# A nanobody on a thioredoxin-like fold: reading the interface residue by residue

## The starting design and how it sits

The target is a thioredoxin-like fold domain-containing protein from a Chloroflexota bacterium. The binder is a nanobody, a single antibody domain that reads its target mainly through three loops, CDR1, CDR2 and CDR3. Every structure and every outcome below is computed, not measured, so whether any of these designs really binds is unknown. Residues are numbered sequentially along each chain as shown.

Target sequence: MIQIKILSYKSPQRYAVRRTLTAAQNELQKTCPAMAVEVSEVKQLSEMLTYTPVVILPSLVINEKLVCIGRFPRKDEVITWLQEAMTRQD

Starting nanobody sequence: QVQLQESGGGLVQPGGSLRLSCIASGRTSSLFTVGWFRQVPGKERTFVSGINLYYGSTYYVNSVKGRFTISRDRAKNTVYLQMNSLKPEDTAVYYCAALDTEAEEDYWGQGTQVTVSS

The two are predicted to dock like this:
Amino acid sequence: MIQIKILSYKSPQRYAVRRTLTAAQNELQKTCPAMAVEVSEVKQLSEMLTYTPVVILPSLVINEKLVCIGRFPRKDEVITWLQEAMTRQD
Amino acid sequence: QVQLQESGGGLVQPGGSLRLSCIASGRTSSLFTVGWFRQVPGKERTFVSGINLYYGSTYYVNSVKGRFTISRDRAKNTVYLQMNSLKPEDTAVYYCAALDTEAEEDYWGQGTQVTVSS
Repeated sequence: MIQIKILSYKSPQRYAVRRTLTAAQNELQKTCPAMAVEVSEVKQLSEMLTYTPVVILPSLVINEKLVCIGRFPRKDEVITWLQEAMTRQD
Repeated sequence: QVQLQESGGGLVQPGGSLRLSCIASGRTSSLFTVGWFRQVPGKERTFVSGINLYYGSTYYVNSVKGRFTISRDRAKNTVYLQMNSLKPEDTAVYYCAALDTEAEEDYWGQGTQVTVSS
């Protein structure tokens, strides 16, 4: 189960990031149908600080790794990050 | 209600140094984070370095670690980015951004051009 956390105070930012995540998941599902992803949102500063000491928003965390800082991710980046997350040997 | 003003950009030879300044004015008391981003034409704006104004913590992307240093002068409401050992790949427009935790808003400056010639 890949855990994705969207860090943002603002609903429009979180929605835009979710749209990109959904598009990436839909494309990957064609070749990786067993991929399982859980997306959650972090809206409180105190919780954001558990992922980064320098909070700049929006940001994206995948499996505890801060992958995108202070900007919206692109679909191709998300595909790459999800592929990397699936190949980890745990 | 917060204005950010960058300065210190310019033309420099490879291996040279520049210091960027980000001066904050307006309701600055609730600013929590200041960060530097850069943008090359045709590409998205990307994070370079940031400083947590409350705890003093700093963060750098790997491509600038050891070459760039972020710092602040509380009395002047100014955050600096000292850029040493500059490379042509550092050429970009540099922006400062600040997060205001009370307003839950971020603010951006107008940008300053940094050019590292061949």

The modelled nanobody sits over a mostly greasy patch of the target. In CDR1, F32 rests on the helix residues L45 and L49, while T33 nestles against V54, V55 and I56 and hydrogen-bonds to the backbone of V55. In CDR2, N52 hydrogen-bonds to the backbone of P53, S57 touches P53, and Y59 covers V54 and I69. In CDR3, L99 meets Y9 and V55, T101 meets L45, E104 lies on Y9, and E105 forms a salt bridge with K10. The framework joins in too: F37 and F47 cover I56 and its neighbors, and E44 pairs with R71 and R74.

Each candidate below changes the template, meaning the best design so far, and is compared with it.

## CDR2 over P53

The first candidate is N52→D, in CDR2. It is predicted to impair binding severely, so the starting design remains the template. N52 had a side-chain hydrogen bond to the backbone of the target's P53. With D52 the model finds no placement it trusts, so there are no new contacts to compare. The two side chains are nearly the same size, so the added negative charge is the likeliest problem.

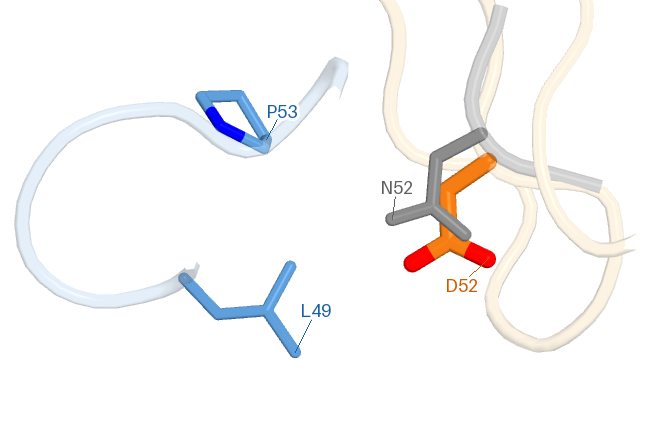
N52→D near target residues L49 and P53, with the old side chain in gray, the new one in orange and the target in blue. Only one of the repeated predictions is pictured each time, with dashes for its possible hydrogen bonds; some don't hold up in repeat predictions, and the text doesn't count them.

## CDR1 on the helix, CDR3 at K10

The next candidate pairs F32→G in CDR1 with E105→D in CDR3. Predicted affinity falls sharply, and the template is kept. F32 had covered L45 and L49, and E105 had bridged to K10; neither contact can be read with confidence in the new model. Glycine has no side chain to cover leucines, which probably hurts. Aspartate keeps the charge but is shorter, and its share of the loss can't be separated here.

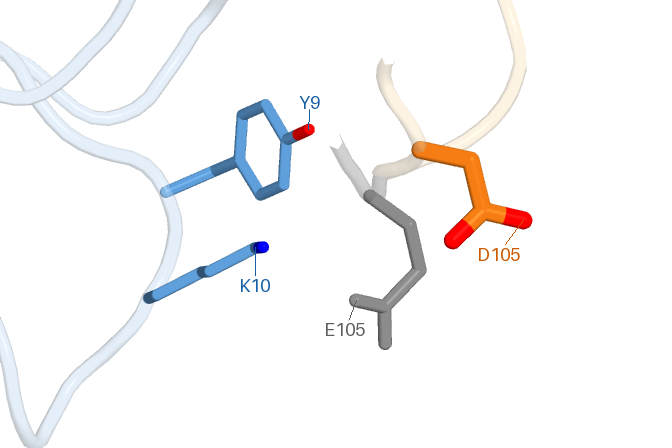
E105→D in CDR3, near target residues Y9 and K10.

F32→L/T101→V changes CDR1 and CDR3 together. The pair is computed to be unfavorable, though less drastically than the previous one, and the template stands. L32 still reaches L45 but trades L49 for V55, while V101 keeps the contact with L45 that T101 had. Leucine is greasy but smaller than phenylalanine and not aromatic, so it may cover the helix less fully. The pair alone can't show which change matters.

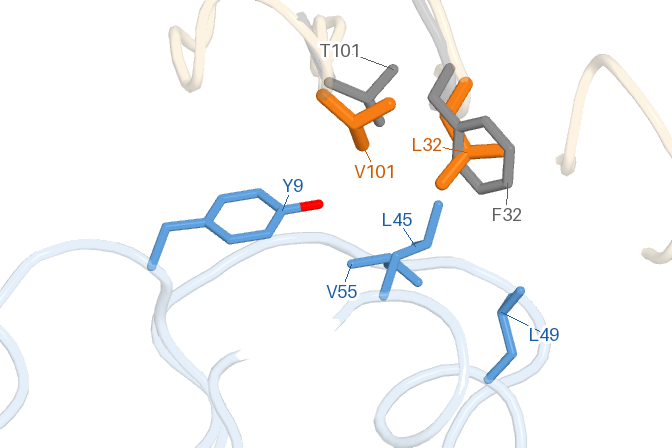
F32→L/T101→V, near target residues Y9, L45, L49 and V55.

F32→Y keeps the aromatic ring in CDR1 and adds a hydroxyl. Binding is predicted to be impaired, and the template does not change. Y32 still lies against L45, but the contact with L49 is gone. The extra polar group may sit poorly beside two leucines.

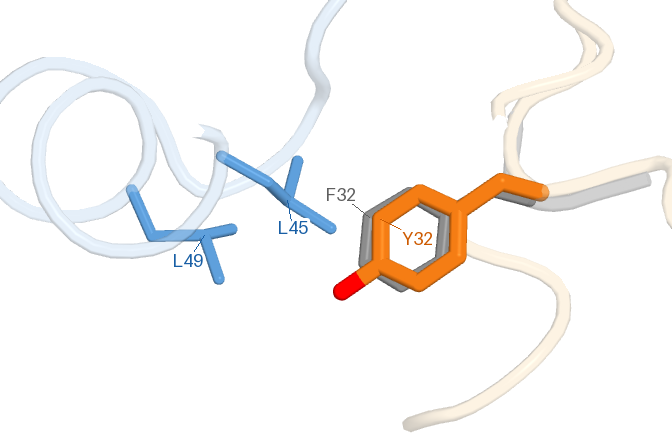
F32→Y in CDR1, near target residues L45 and L49.

## CDR2 beside V54, CDR3 beside L57

G50→T puts a branched side chain where CDR2 had none. It is computed to be strongly unfavorable, and the template remains in place. G50 only grazed the target's V54, so little direct contact was at stake. The model gives no reliable position for T50, and the added bulk is a reasonable suspect.

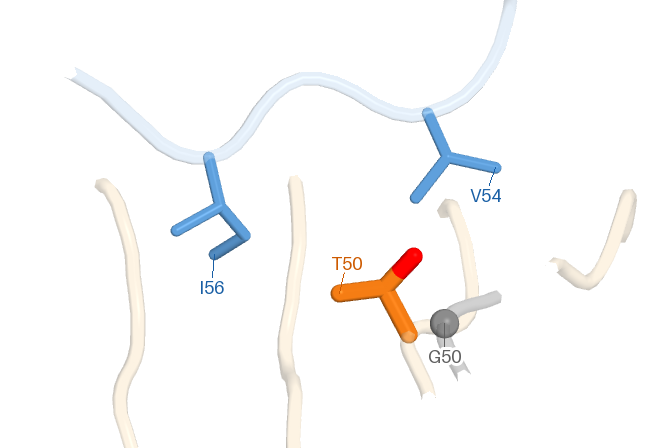
G50→T in CDR2, near target residues V54 and I56.

D106→N, near the end of CDR3, swaps a charged side chain for a neutral one of almost equal size. Predicted affinity rises, and this candidate becomes the new template. D106 had made only glancing contact with K10 and L57, whereas N106 hydrogen-bonds to the backbone of L57. A neutral amide probably suits this spot better than a negative charge, even with the positively charged K10 nearby.

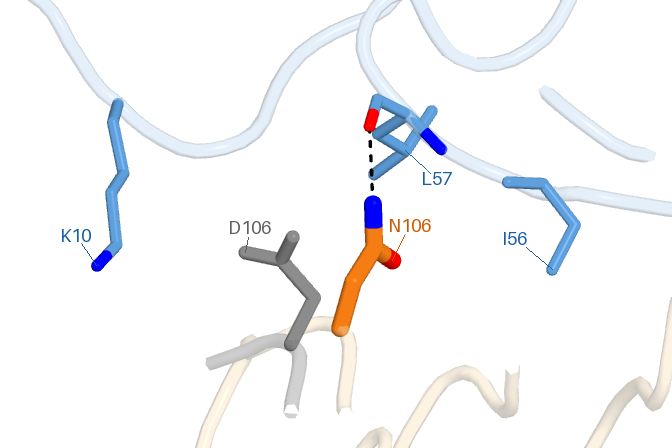
D106→N in CDR3, near target residues K10, I56 and L57.

N106→Y then places a large aromatic at the same position. It is predicted to impair binding, so N106 stays in the template. The contacts don't explain this: Y106 hydrogen-bonds to the backbones of both V55 and L57 and lies against L57, while F47 gains I56 and L99 gains Y9. More contacts do not guarantee a better prediction. The bulk of tyrosine may carry a cost that the contacts don't show.

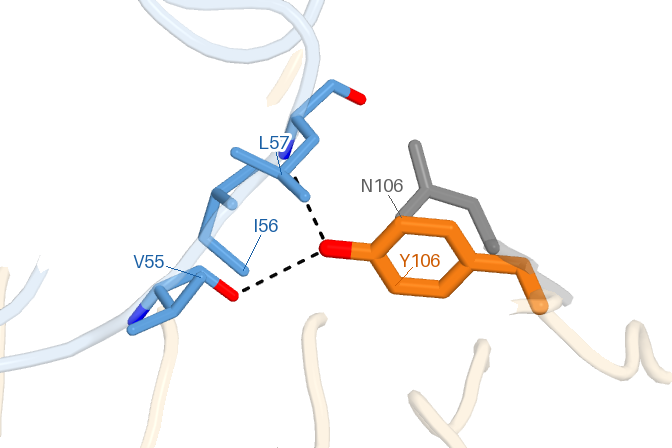
N106→Y in CDR3, near target residues V55, I56 and L57.

## From P53 across to Y9

N52→I/E104→F replaces two polar side chains with greasy ones, one in CDR2 and one in CDR3. Predicted affinity drops steeply, and the template is unchanged. N52 had bonded to the backbone of P53, and E104 had rested on Y9; the model places neither replacement with confidence. Isoleucine cannot make a side-chain hydrogen bond, which fits the poor result of N52→D. What E104→F contributes remains open.

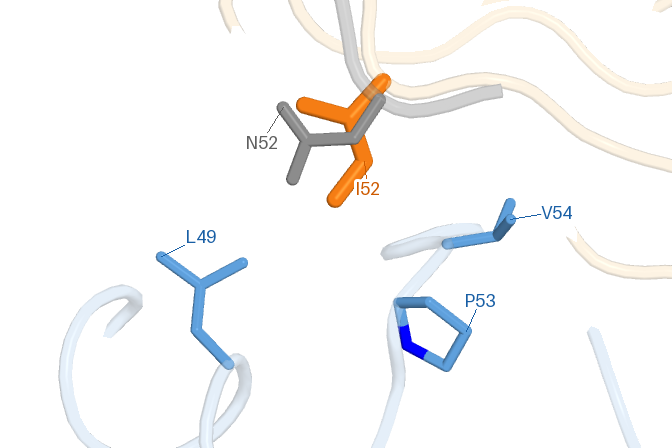
N52→I in CDR2, near target residues L49, P53 and V54.

## CDR3 and CDR1 around I56

A98→Y enlarges a small residue at the start of CDR3. It is computed to be unfavorable, and A98 is retained. The alanine had just brushed I56, and Y98 finds no lasting contact with the target at all. The big ring apparently has no good place to go.

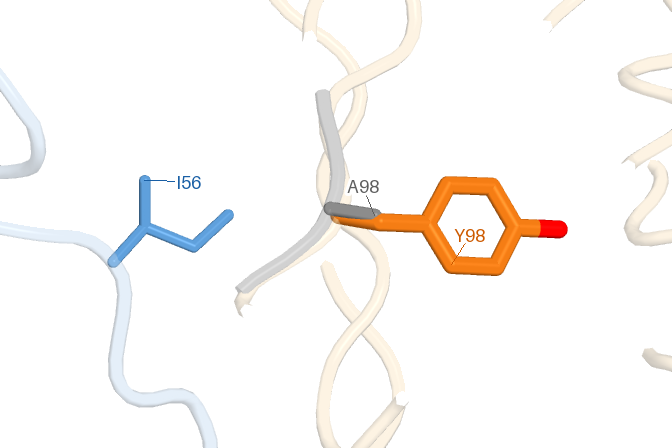
A98→Y in CDR3, near target residue I56.

T33→Y/E104→L changes CDR1 and CDR3 at once. Binding is predicted to be badly impaired, and the template holds. T33 had touched V54, V55 and I56 and bonded to the backbone of V55, while E104 had covered Y9. No trustworthy contacts replace them. Tyrosine is much larger than threonine and may not fit in so closely lined a spot, but E104→L could share the blame.

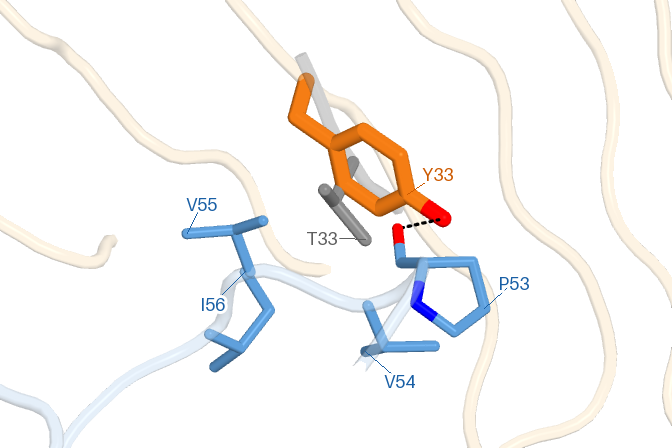
T33→Y in CDR1, near target residues P53, V54, V55 and I56.

T101→V, tried earlier alongside a change at F32, now stands alone in CDR3. Predicted affinity is essentially unchanged, so the template keeps T101. Both side chains meet L45. They are similar in size, and losing threonine's hydroxyl seems to matter little here.

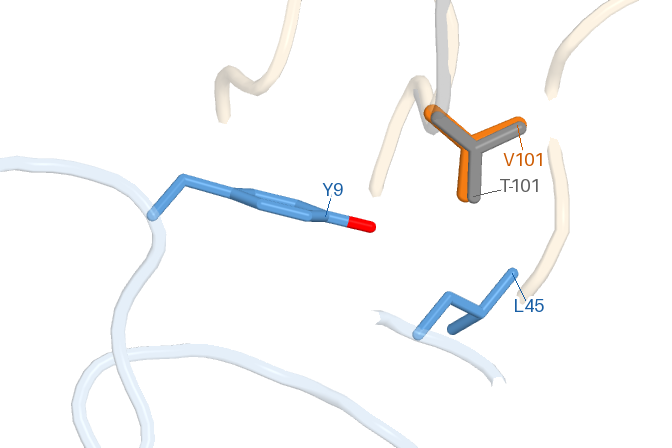
T101→V in CDR3, near target residues Y9 and L45.

A98→R tests a long, positively charged side chain at the start of CDR3. It is predicted to impair binding, and the template still carries A98. R98 does no more than skim I56, as the alanine did, while Y59 in CDR2 loses its contact with I69. As with tyrosine, extra size at this position brings no useful contact.

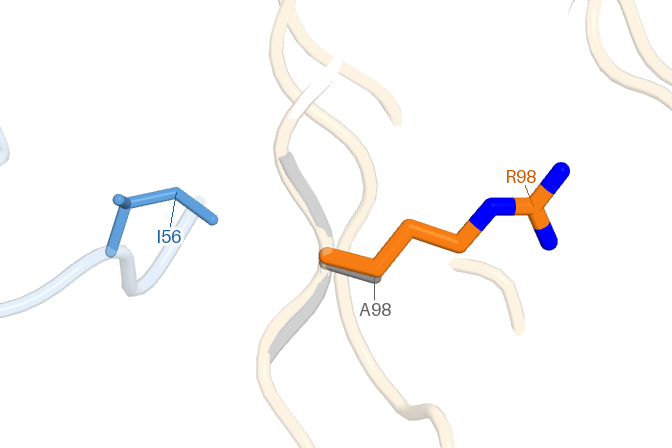
A98→R in CDR3, near target residue I56.

## CDR2 and CDR1 along V54 and V55

Y59→L, in CDR2, replaces a large aromatic with a smaller, fully nonpolar side chain. It is computed to be favorable, and L59 enters the template. The contact list alone would not suggest this: Y59 had touched V54, L66 and I69, while L59 keeps only V54. One possible reason is that leucine has no hydroxyl to accommodate among these greasy residues.

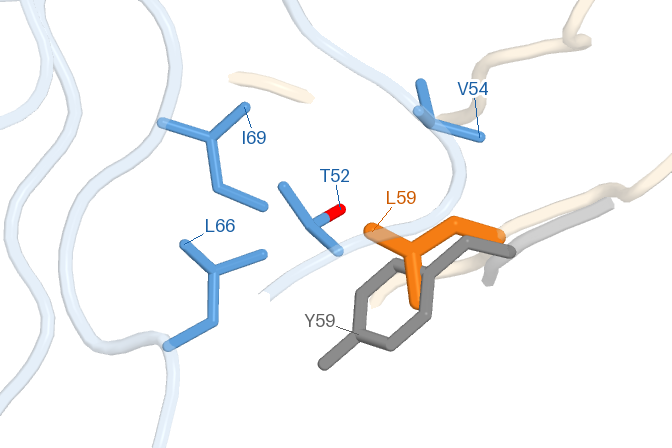
Y59→L in CDR2, near target residues T52, V54, L66 and I69.

F32→Y returns, this time on a template carrying N106 and L59. Predicted affinity holds about level, so F32 stays. Y32 now keeps both L45 and L49, whereas on the starting design it lost L49. The hydroxyl seems tolerable when the ring still covers both leucines, though it brings no gain.

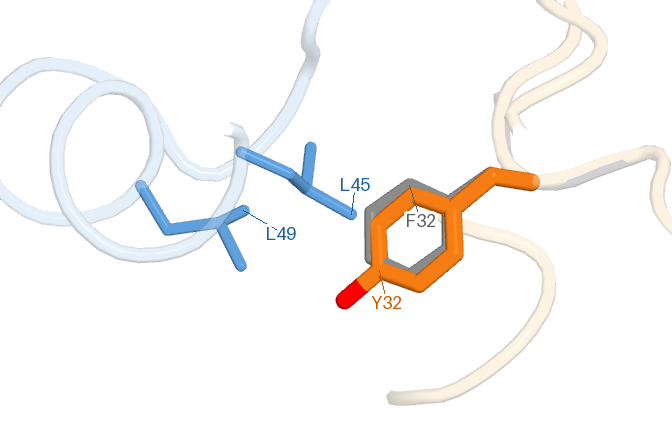
F32→Y in CDR1 on the later template, near target residues L45 and L49.

T33→S/N106→Q trims a side chain in CDR1 and lengthens one in CDR3. Together they are predicted to improve binding, and both enter the template. S33 gives up the contacts with V54, V55 and I56 but keeps the hydrogen bond to the backbone of V55. Q106 likewise keeps the bond to the backbone of L57, and L99 gains Y9. Both changes preserve polarity, but the gain belongs to the pair, since neither was tried alone.

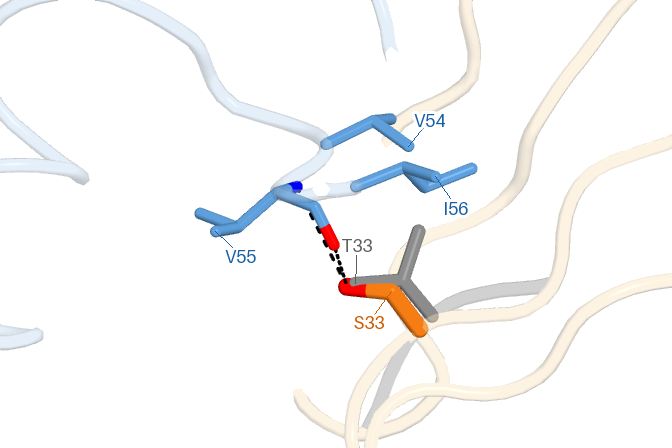
T33→S in CDR1, near target residues V54, V55 and I56.

T58→Y sets a large aromatic in CDR2. The prediction barely moves, and the template keeps T58. The threonine had only grazed V54, and Y58 merely grazes P53 and V54. The larger ring finds little more to hold, which fits the flat result.

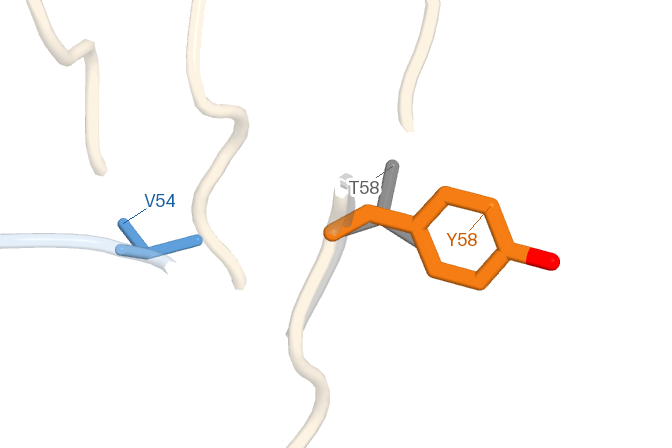
T58→Y in CDR2, near target residue V54.

## The final design

The best design is therefore the template carrying T33→S, Y59→L and D106→Q, the last reached by way of asparagine. Its predicted affinity is far above that of the starting design, and its modelled interface is confident.

Final nanobody sequence: QVQLQESGGGLVQPGGSLRLSCIASGRTSSLFSVGWFRQVPGKERTFVSGINLYYGSTLYVNSVKGRFTISRDRAKNTVYLQMNSLKPEDTAVYYCAALDTEAEEQYWGQGTQVTVSS

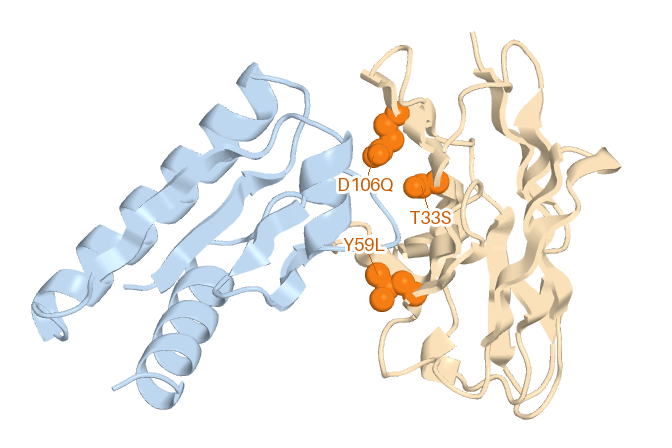
The whole final complex, with the target in pale blue, the nanobody in pale orange and the side chains that differ from the start as orange spheres.

## What this target wants from a binder

The predictions favor a greasy center with polar side chains at chosen points around it. Against L45 and L49, position 32 wants a large aromatic: phenylalanine is the safe choice, tyrosine depends on the template, and leucine and glycine appeared only in pairs that did poorly. Position 101 accepts either threonine or valine beside L45.

The exposed backbone of the target's loop, from P53 to L57, calls for small or medium polar side chains. N52 serves P53, and both replacements tried there fared badly, one of them in a pair. S33 serves V55, and Q106 serves L57. At position 106, a neutral amide is favored over either a negative charge or a bulky tyrosine.

Beside V54, leucine at position 59 is favored over tyrosine. Positions 50 and 98 are best left small, as glycine and alanine, since larger side chains were predicted to hurt at both.

Charge belongs at the edges. E105 faces K10, and E44 faces R71 and R74, although E44 also sits near the target's E77, a like charge. E44 was never varied, and E105 and E104 were changed only in pairs, so keeping them is prudent rather than proven. The same caution covers F37, F47, S57 and L99, which keep their contacts in the final model but were never tested.